Interviewer: The target is a bacterial HIT domain-containing protein: MPIDATLPYDDANIFARILRGEIPCTRVYEDDHALAFNDINPQAPHHVLVIPTGRYVSWDDFSANASDAEISGFVRAVGAVARAAGLVEPGYRLLANVGGDAHQEVPHLHVHIFGGRPLGPMLAR

The starting antibody Fv is: VH: QVQLVQSGSELKKPGASVKVSCKASGYTSTNFIDNWVRQAPGQGLEWMGWINNDNGKTTYAQGFTGRFVFSLDTSVSTAYLQISSLKAEDTAVYYCARFKIIYVKSWDDYKIEIVWGQGTTVTVSS VL: DIQMTQSPSTLSASVGDRVTITCRASQSTSNLLAWYQQKPGKAPKLLIYKESDLSSGVPSRFSGSGSGTEFTLTISSLQPDDFATYYCQQDYDRSYTFGQGTKLEIK

Structure prediction before any mutation:
Amino acid sequence: MPIDATLPYDDANIFARILRGEIPCTRVYEDDHALAFNDINPQAPHHVLVIPTGRYVSWDDFSANASDAEISGFVRAVGAVARAAGLVEPGYRLLANVGGDAHQEVPHLHVHIFGGRPLGPMLAR
Amino acid sequence: QVQLVQSGSELKKPGASVKVSCKASGYTSTNFIDNWVRQAPGQGLEWMGWINNDNGKTTYAQGFTGRFVFSLDTSVSTAYLQISSLKAEDTAVYYCARFKIIYVKSWDDYKIEIVWGQGTTVTVSS
Amino acid sequence: DIQMTQSPSTLSASVGDRVTITCRASQSTSNLLAWYQQKPGKAPKLLIYKESDLSSGVPSRFSGSGSGTEFTLTISSLQPDDFATYYCQQDYDRSYTFGQGTKLEIK
């Protein structure tokens, strides 16, 4: 169910509820700028979502409107998660879906970290 | 299936403290949110707040930010509500309720199930 | 906090009747609204969440509708087991307030 990533942030989305502690998740990492947790339907041996703690619908919204501190903190958190999972040496994939063509399902920016096996070429057949 | 069994009724004097327990049985998976709800005699339901198991964080409703403390002891699968400096208006049935989230196809296609404890009556009387 | 007002406070009806209970929010809840049933001396039971999604095991005669600030619980054909008190609850923001309740009585 793709979303319209150009709409205002909707605080009712599932990731906002997870951030507020209303809905549980399998937490992997947390700091002032980011929360990371396991995907509910893993597509690789390591499949983690990293979300900013701020109210940003998409990568576009985040890149345009977040402060320098928020951007720095989030990007460093993504790297820290991959590093803690031991993925630097074998390699991993980062992916963020934006809007309908990319099939973004939740209107809160989330970056996927895939790893733990050979991942194949970009854009699967 | 999970059952929540609460501690028995309590009769207390004003100024005392009480600790209500809510023990989970029939083991569940990790990561849950325990809610506390009170119901004074003849009154409606009043949400008091929750405690999140995955990070231990608590949220208290307005009016419950002082004398009310939620805690978890995961080693015995038990949630606790402690009320200090009891007042007559604290007389109520106190419920614990555990929220379980079940994902179907995707993150936004989730179901909510709630397991309730049987309730604990706390009576505060001179 | 978002205040929830239910109407009516008491409703008398007969087995087989179609009944509706209304819940109004003081500000928009973005359709995060739940309905509960409670019988005397028992814990509440979740009926509806996310405005219209039926909880597991809840009969299909129960339905929820509405949006924004006004929400309705409908029971299409009352059964004897349905005489109880019903509460709405907003779960949009961390205040999570309940409505004051609607007692559904046998006529």

Where do they meet?

Designer: Mainly along target residues I14 to R27 and F37 to N41. VH W107, in CDR-H3, sits in a largely hydrophobic pocket lined by target I14, F15, I18, F37, I40 and L49. Nearby, VL D91 forms a salt bridge with target R17.

All structures and changes in binding here come from calculation, not experiment. Numbering runs sequentially along each chain, and residues without a VH or VL label belong to the target. The parent is the best design so far.

Interviewer: What does VH N31V/D108Y do?

Designer: Predicted affinity is essentially unchanged. VH Y108 reaches I14, V106 and P107, but VH V31, in CDR-H1, cannot keep the hydrogen bond to T26. Gains and losses may cancel, so we keep the parent.

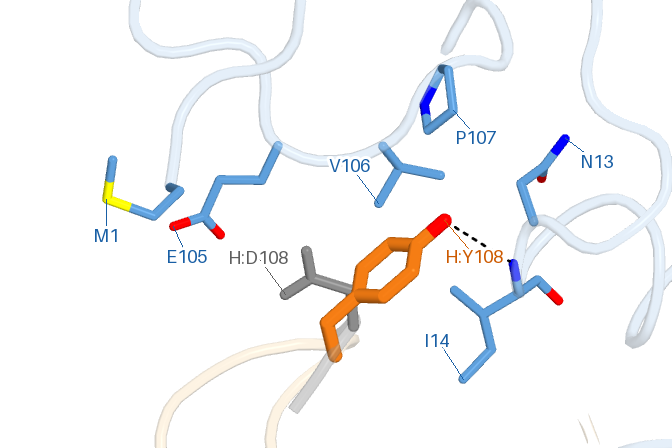
VH D108Y near target I14, V106 and P107, with the old side chain gray, the new one orange and target residues blue. Dashes in these pictures mark polar contacts in a single prediction; only those that persist from model to model count as bonds in the text.

Interviewer: And VH D54Q/I101V with VL D91Y/Y96K?

Designer: Predicted affinity falls sharply, and the model finds no reliable placement. The edits remove salt bridges to R27 and R17 and replace the VL tyrosine bonding to R17 and E22. Any of these could contribute.

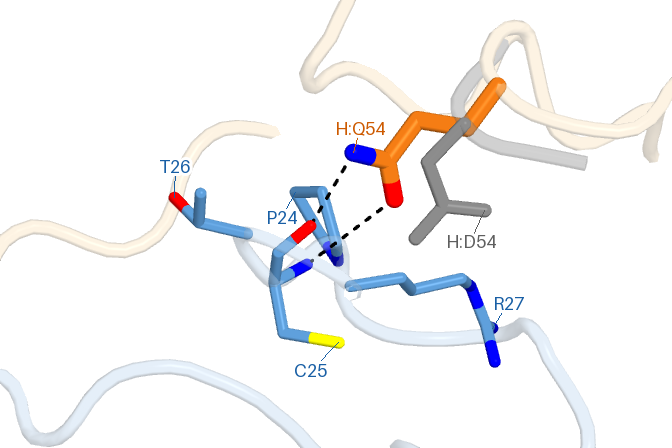
VH D54Q with target P24 through R27.

Interviewer: What about VH I112V with VL L32D/R94W?

Designer: The calculation strongly disfavors it, leaving the binding geometry uncertain. Of the three original residues, only VL L32 in CDR-L1 has substantial contact, with A12 and R17. A charge may suit that spot poorly.

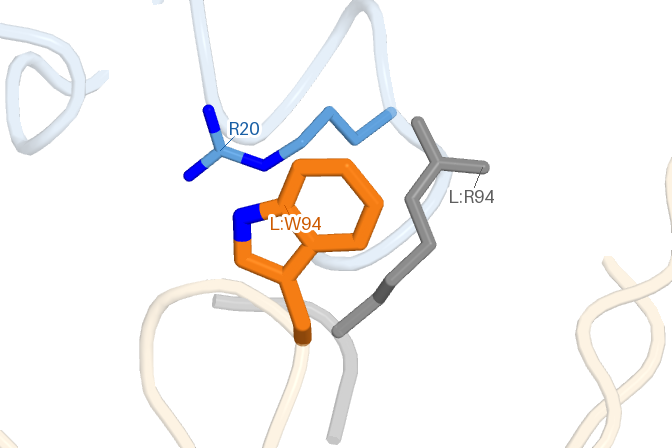
VL R94W beside target R20.

Interviewer: How does VH I33V/D54Q/N55T fare?

Designer: It is predicted to weaken binding. VH V33 keeps E22 but loses I23 and P24. In CDR-H2, VH Q54 trades the R27 salt bridge for a hydrogen bond, and VH T55 only grazes R27. These losses may belong to this particular combination.

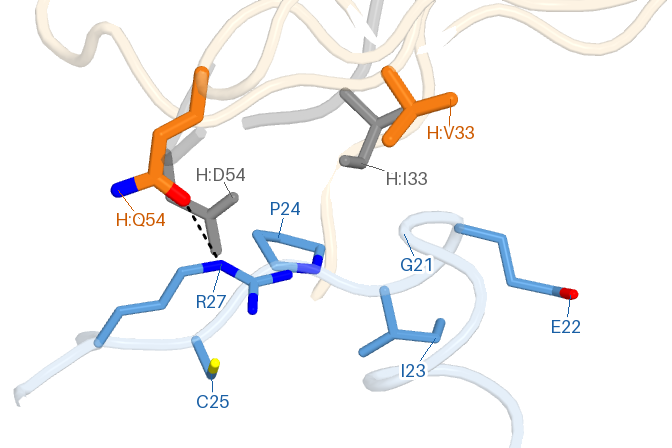
VH I33V/D54Q with target G21 through C25 and R27.

Interviewer: Take VH N31E/Y110F with VL Y92W.

Designer: That is predicted to be very harmful, with no dependable complex to inspect. Phenylalanine lacks the hydroxyl that VH Y110 offers R17, but the residues facing T26 and A12 change too, so the cause is open.

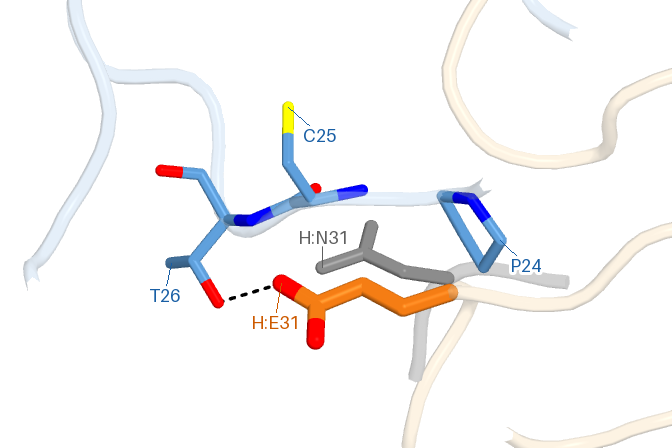
VH N31E near target P24, C25 and T26.

Interviewer: And VH I33K/W107F/D108R with VL Y96R?

Designer: It is predicted to destabilize the complex severely, and no trustworthy arrangement emerges. Plausibly, phenylalanine underfills the tryptophan's pocket, while added positive charges sit badly beside I23 and R17.

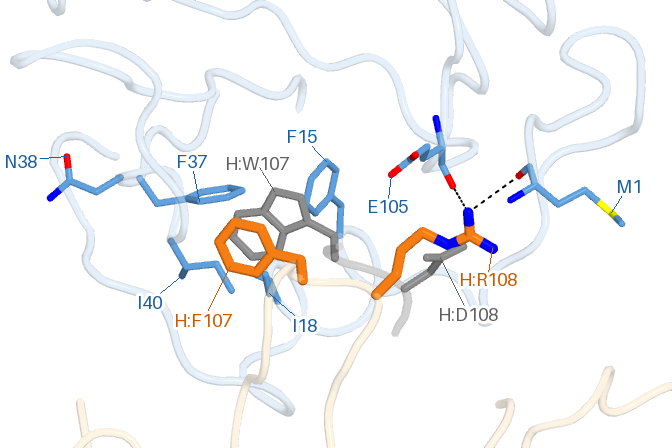
VH W107F/D108R with target F15, I18, F37, I40 and E105.

Interviewer: What happens with VH I33V/D108S?

Designer: Predicted affinity rises, and this mutant becomes the parent. Here VH V33 retains E22, I23 and P24. VH S108, like the aspartate before it, only brushes E105, but removing a negative charge beside that glutamate may ease repulsion.

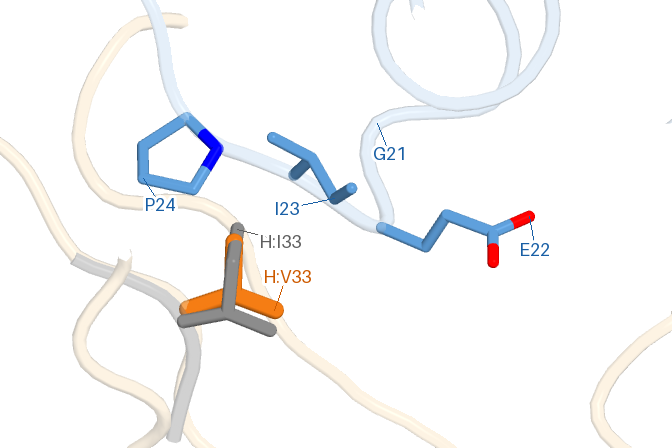
VH I33V with target G21 through P24.

Interviewer: Next, VH F99L/I101L/K105P, all in CDR-H3?

Designer: The calculation favors it, so all three carry forward. VH L99 meets I23 and P24, where phenylalanine had no lasting contact, and VH L101 adds I40. Better hydrophobic packing may outweigh the backbone hydrogen bond to N41 lost at VH P105.

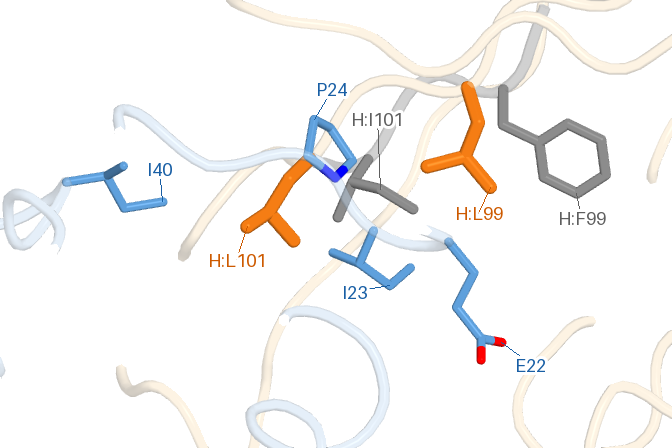
VH F99L/I101L with target E22, I23, P24 and I40.

Interviewer: What of VH N55M with VL Y92N?

Designer: It is predicted to be harmless, but no improvement, so the parent stands. VH M55 moves from R27 to C25 and L35. Perhaps that offsets losing both the VH D54 salt bridge and the VL tyrosine's contact with A12.

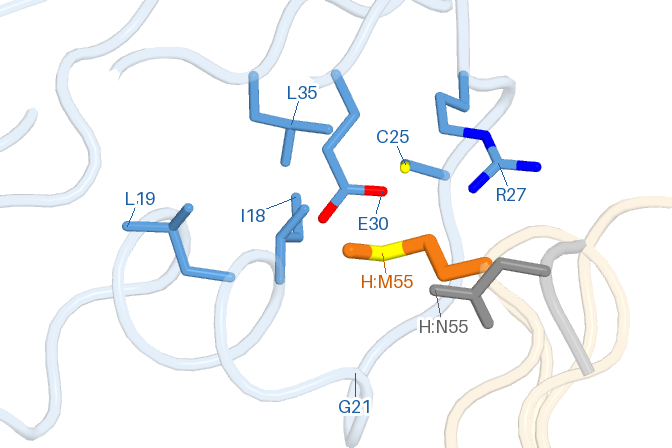
VH N55M with target C25, R27, E30 and L35.

Interviewer: And VH F32R/L99I?

Designer: Predicted affinity drops steeply. VH I99 only skims I23 and P24, and VH V33 loses I23. Isoleucine branches nearer the backbone than leucine and may fit less well, though the new CDR-H1 charge beside P24 could also matter.

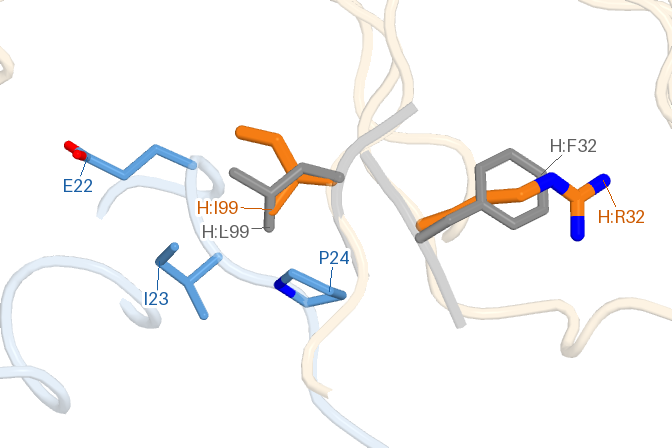
VH F32R/L99I with target E22, I23 and P24.

Interviewer: How about VH D54E/I102E/Y103D with VL S30N?

Designer: Predicted binding holds level, and nothing is kept. VH E54 preserves the R27 salt bridge and adds a backbone hydrogen bond, while VL N30 bonds to D10. The two CDR-H3 acids make little contact. The extra bonds bring no evident net gain.

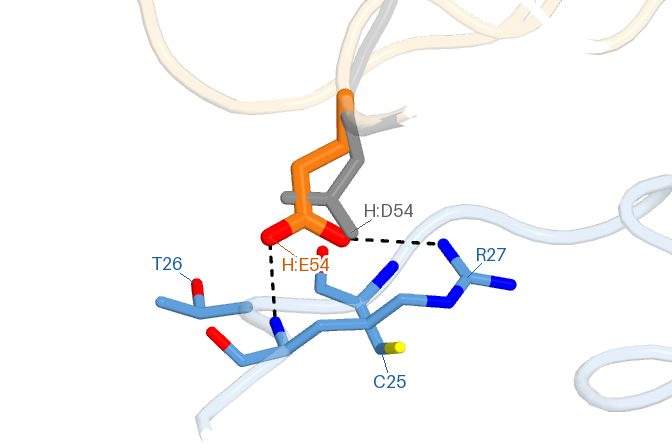
VH D54E with target C25, T26 and R27.

Interviewer: Then VH F32Y/D54Q/V104A with VL R94T?

Designer: This is predicted to strengthen binding and becomes the parent. The contacts don't explain why: VH Q54 gives up the salt bridge, and the other three hardly touch the target. That bridge is apparently dispensable.

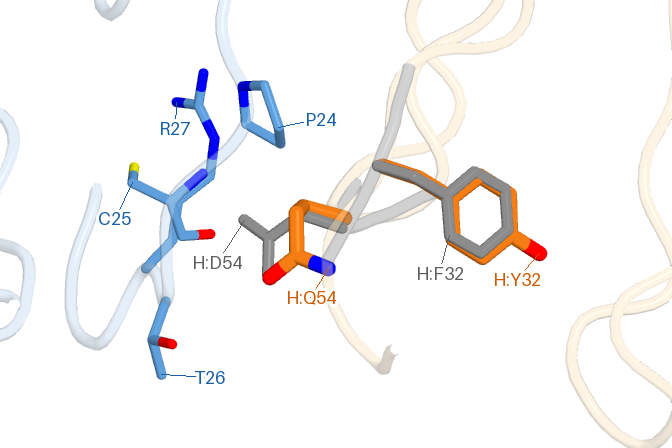
VH F32Y/D54Q with target P24 through R27.

Interviewer: What does VH N31L/V33N/N52S give?

Designer: A large fall in predicted affinity. VH L31 loses the hydrogen bond to T26, and VH S52 the one to the G21 backbone. VH N33 gains backbone bonds to G21 and E22 but leaves P24, suggesting that polar bonds substitute poorly for packing there.

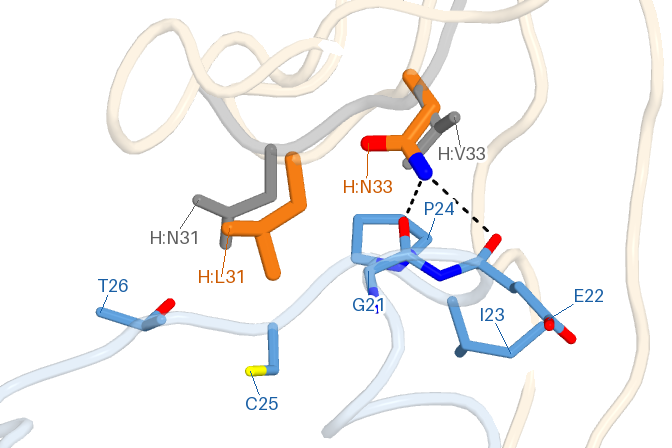
VH N31L/V33N with target G21 through T26.

Interviewer: And VH T30P/N55T/I102L?

Designer: It is predicted to be helpful, and we adopt it. VH T55 now rests against R27, which asparagine only grazed. VH P30 and VH L102 make little or no contact and may act through loop shape, since VH V33 regains I23 and VH Y103 bonds to N41.

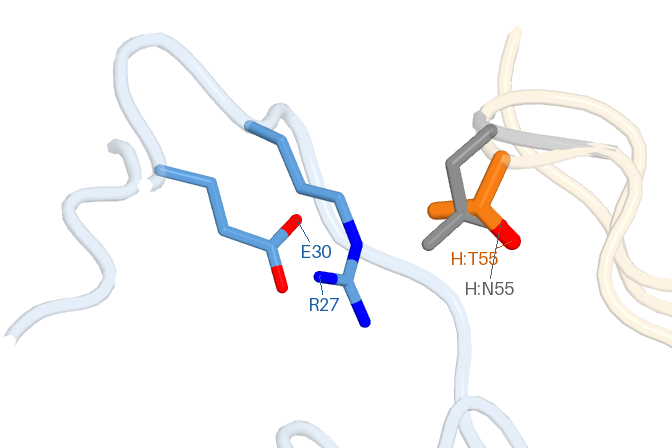
VH N55T with target R27 and E30.

Interviewer: What about VH A104H/S108H with VL Y92D?

Designer: The calculation heavily disfavors it. VH H108 touches M1 and E105 but loses serine's hydrogen bond to E105, and VL D92 leaves A12. VH H104 stays peripheral. Asparagine also lost A12 without an overall penalty, so that loss alone seems an insufficient explanation.

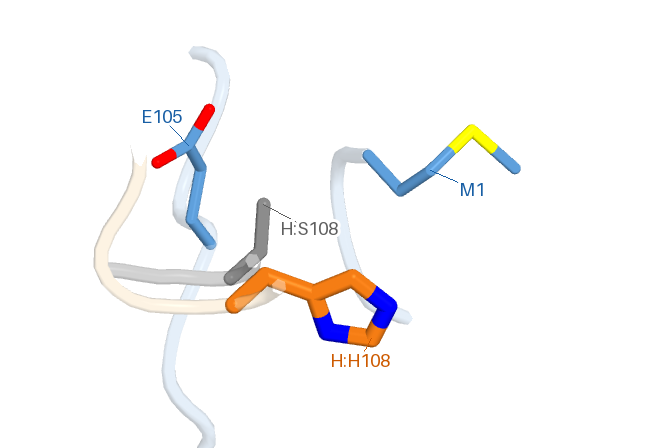
VH S108H with target M1 and E105.

Interviewer: How does VH K100W/S106N/Y110V do?

Designer: It is predicted to weaken binding greatly. VH V110 keeps I14 and gains I40 but cannot hydrogen-bond to R17. VH N106 loses serine's bond to E105, and VH W100 adds bulk with little contact. The missing polar bonds are plausible causes.

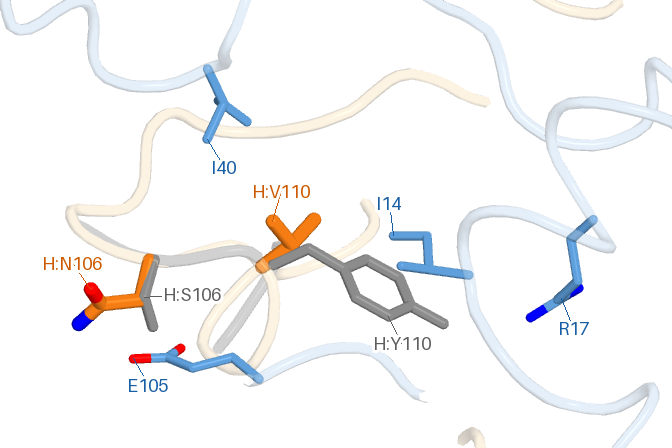
VH S106N/Y110V with target I14, R17, I40 and E105.

Interviewer: And VH Y103W/P105F/Y110L?

Designer: Predicted affinity falls a long way. VH F105 keeps the backbone bond to N41 that proline makes in this parent, but VH W103 loses its own N41 bond and VH L110 the one to R17. Every replacement of VH Y110 accompanies a large predicted loss, though always alongside other edits.

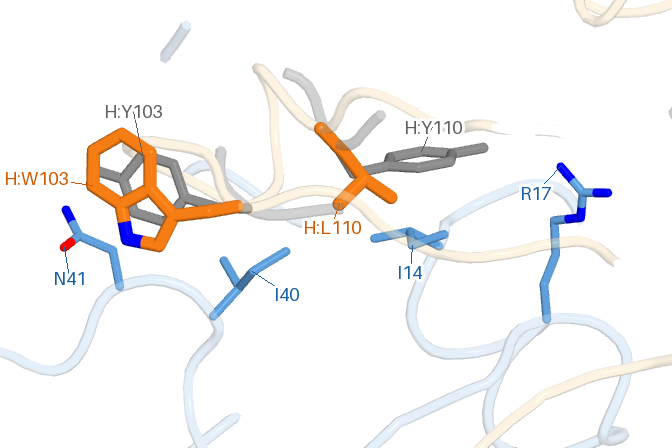
VH Y103W/Y110L with target I14, R17, I40 and N41.

Interviewer: Which design comes out best?

Designer: The one carrying VH T30P/F32Y/I33V/D54Q/N55T/F99L/I101L/I102L/V104A/K105P/D108S and VL R94T. Its predicted binding is far stronger than the start's, with a confidently modelled interface. It includes VH I33V/D54Q/N55T, disfavored on the starting design, so context matters.

Its sequence is: VH: QVQLVQSGSELKKPGASVKVSCKASGYTSPNYVDNWVRQAPGQGLEWMGWINNQTGKTTYAQGFTGRFVFSLDTSVSTAYLQISSLKAEDTAVYYCARLKLLYAPSWSDYKIEIVWGQGTTVTVSS VL: DIQMTQSPSTLSASVGDRVTITCRASQSTSNLLAWYQQKPGKAPKLLIYKESDLSSGVPSRFSGSGSGTEFTLTISSLQPDDFATYYCQQDYDTSYTFGQGTKLEIK

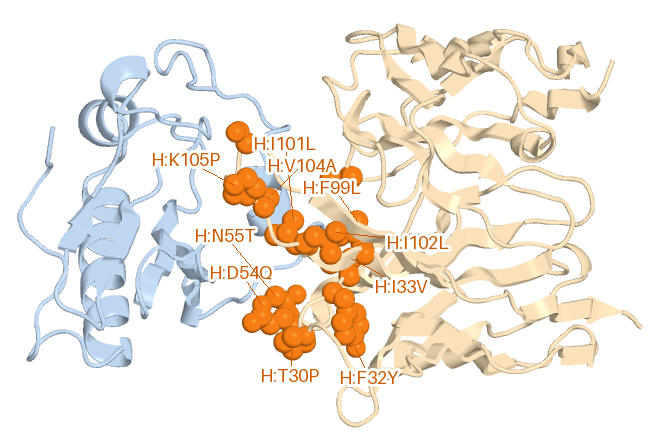
The final complex, with the target pale blue, the binder pale orange and side chains differing from the start as orange spheres.

Interviewer: So what does this target want from a binder?

Designer: The predictions favor a hydrophobic core: VH W107 in the pocket around F15, I18 and F37, with VH V33, VH L99 and VH L101 covering I23, P24 and I40. Around it they favor polar partners: VH Y110 and VL D91 for R17, VL Y96 for E22, VH Y103 for N41, and serines at VH 106 and VH 108 for E105. VH N31 and VH N52 bond to T26 and G21, while neutral VH Q54 and VH T55 suffice at R27.

They disfavor mutants that shrink the tryptophan, remove the VH Y110 hydroxyl, or put polar or charged side chains against I23 and P24. Since edits always come in groups, these preferences are inferences.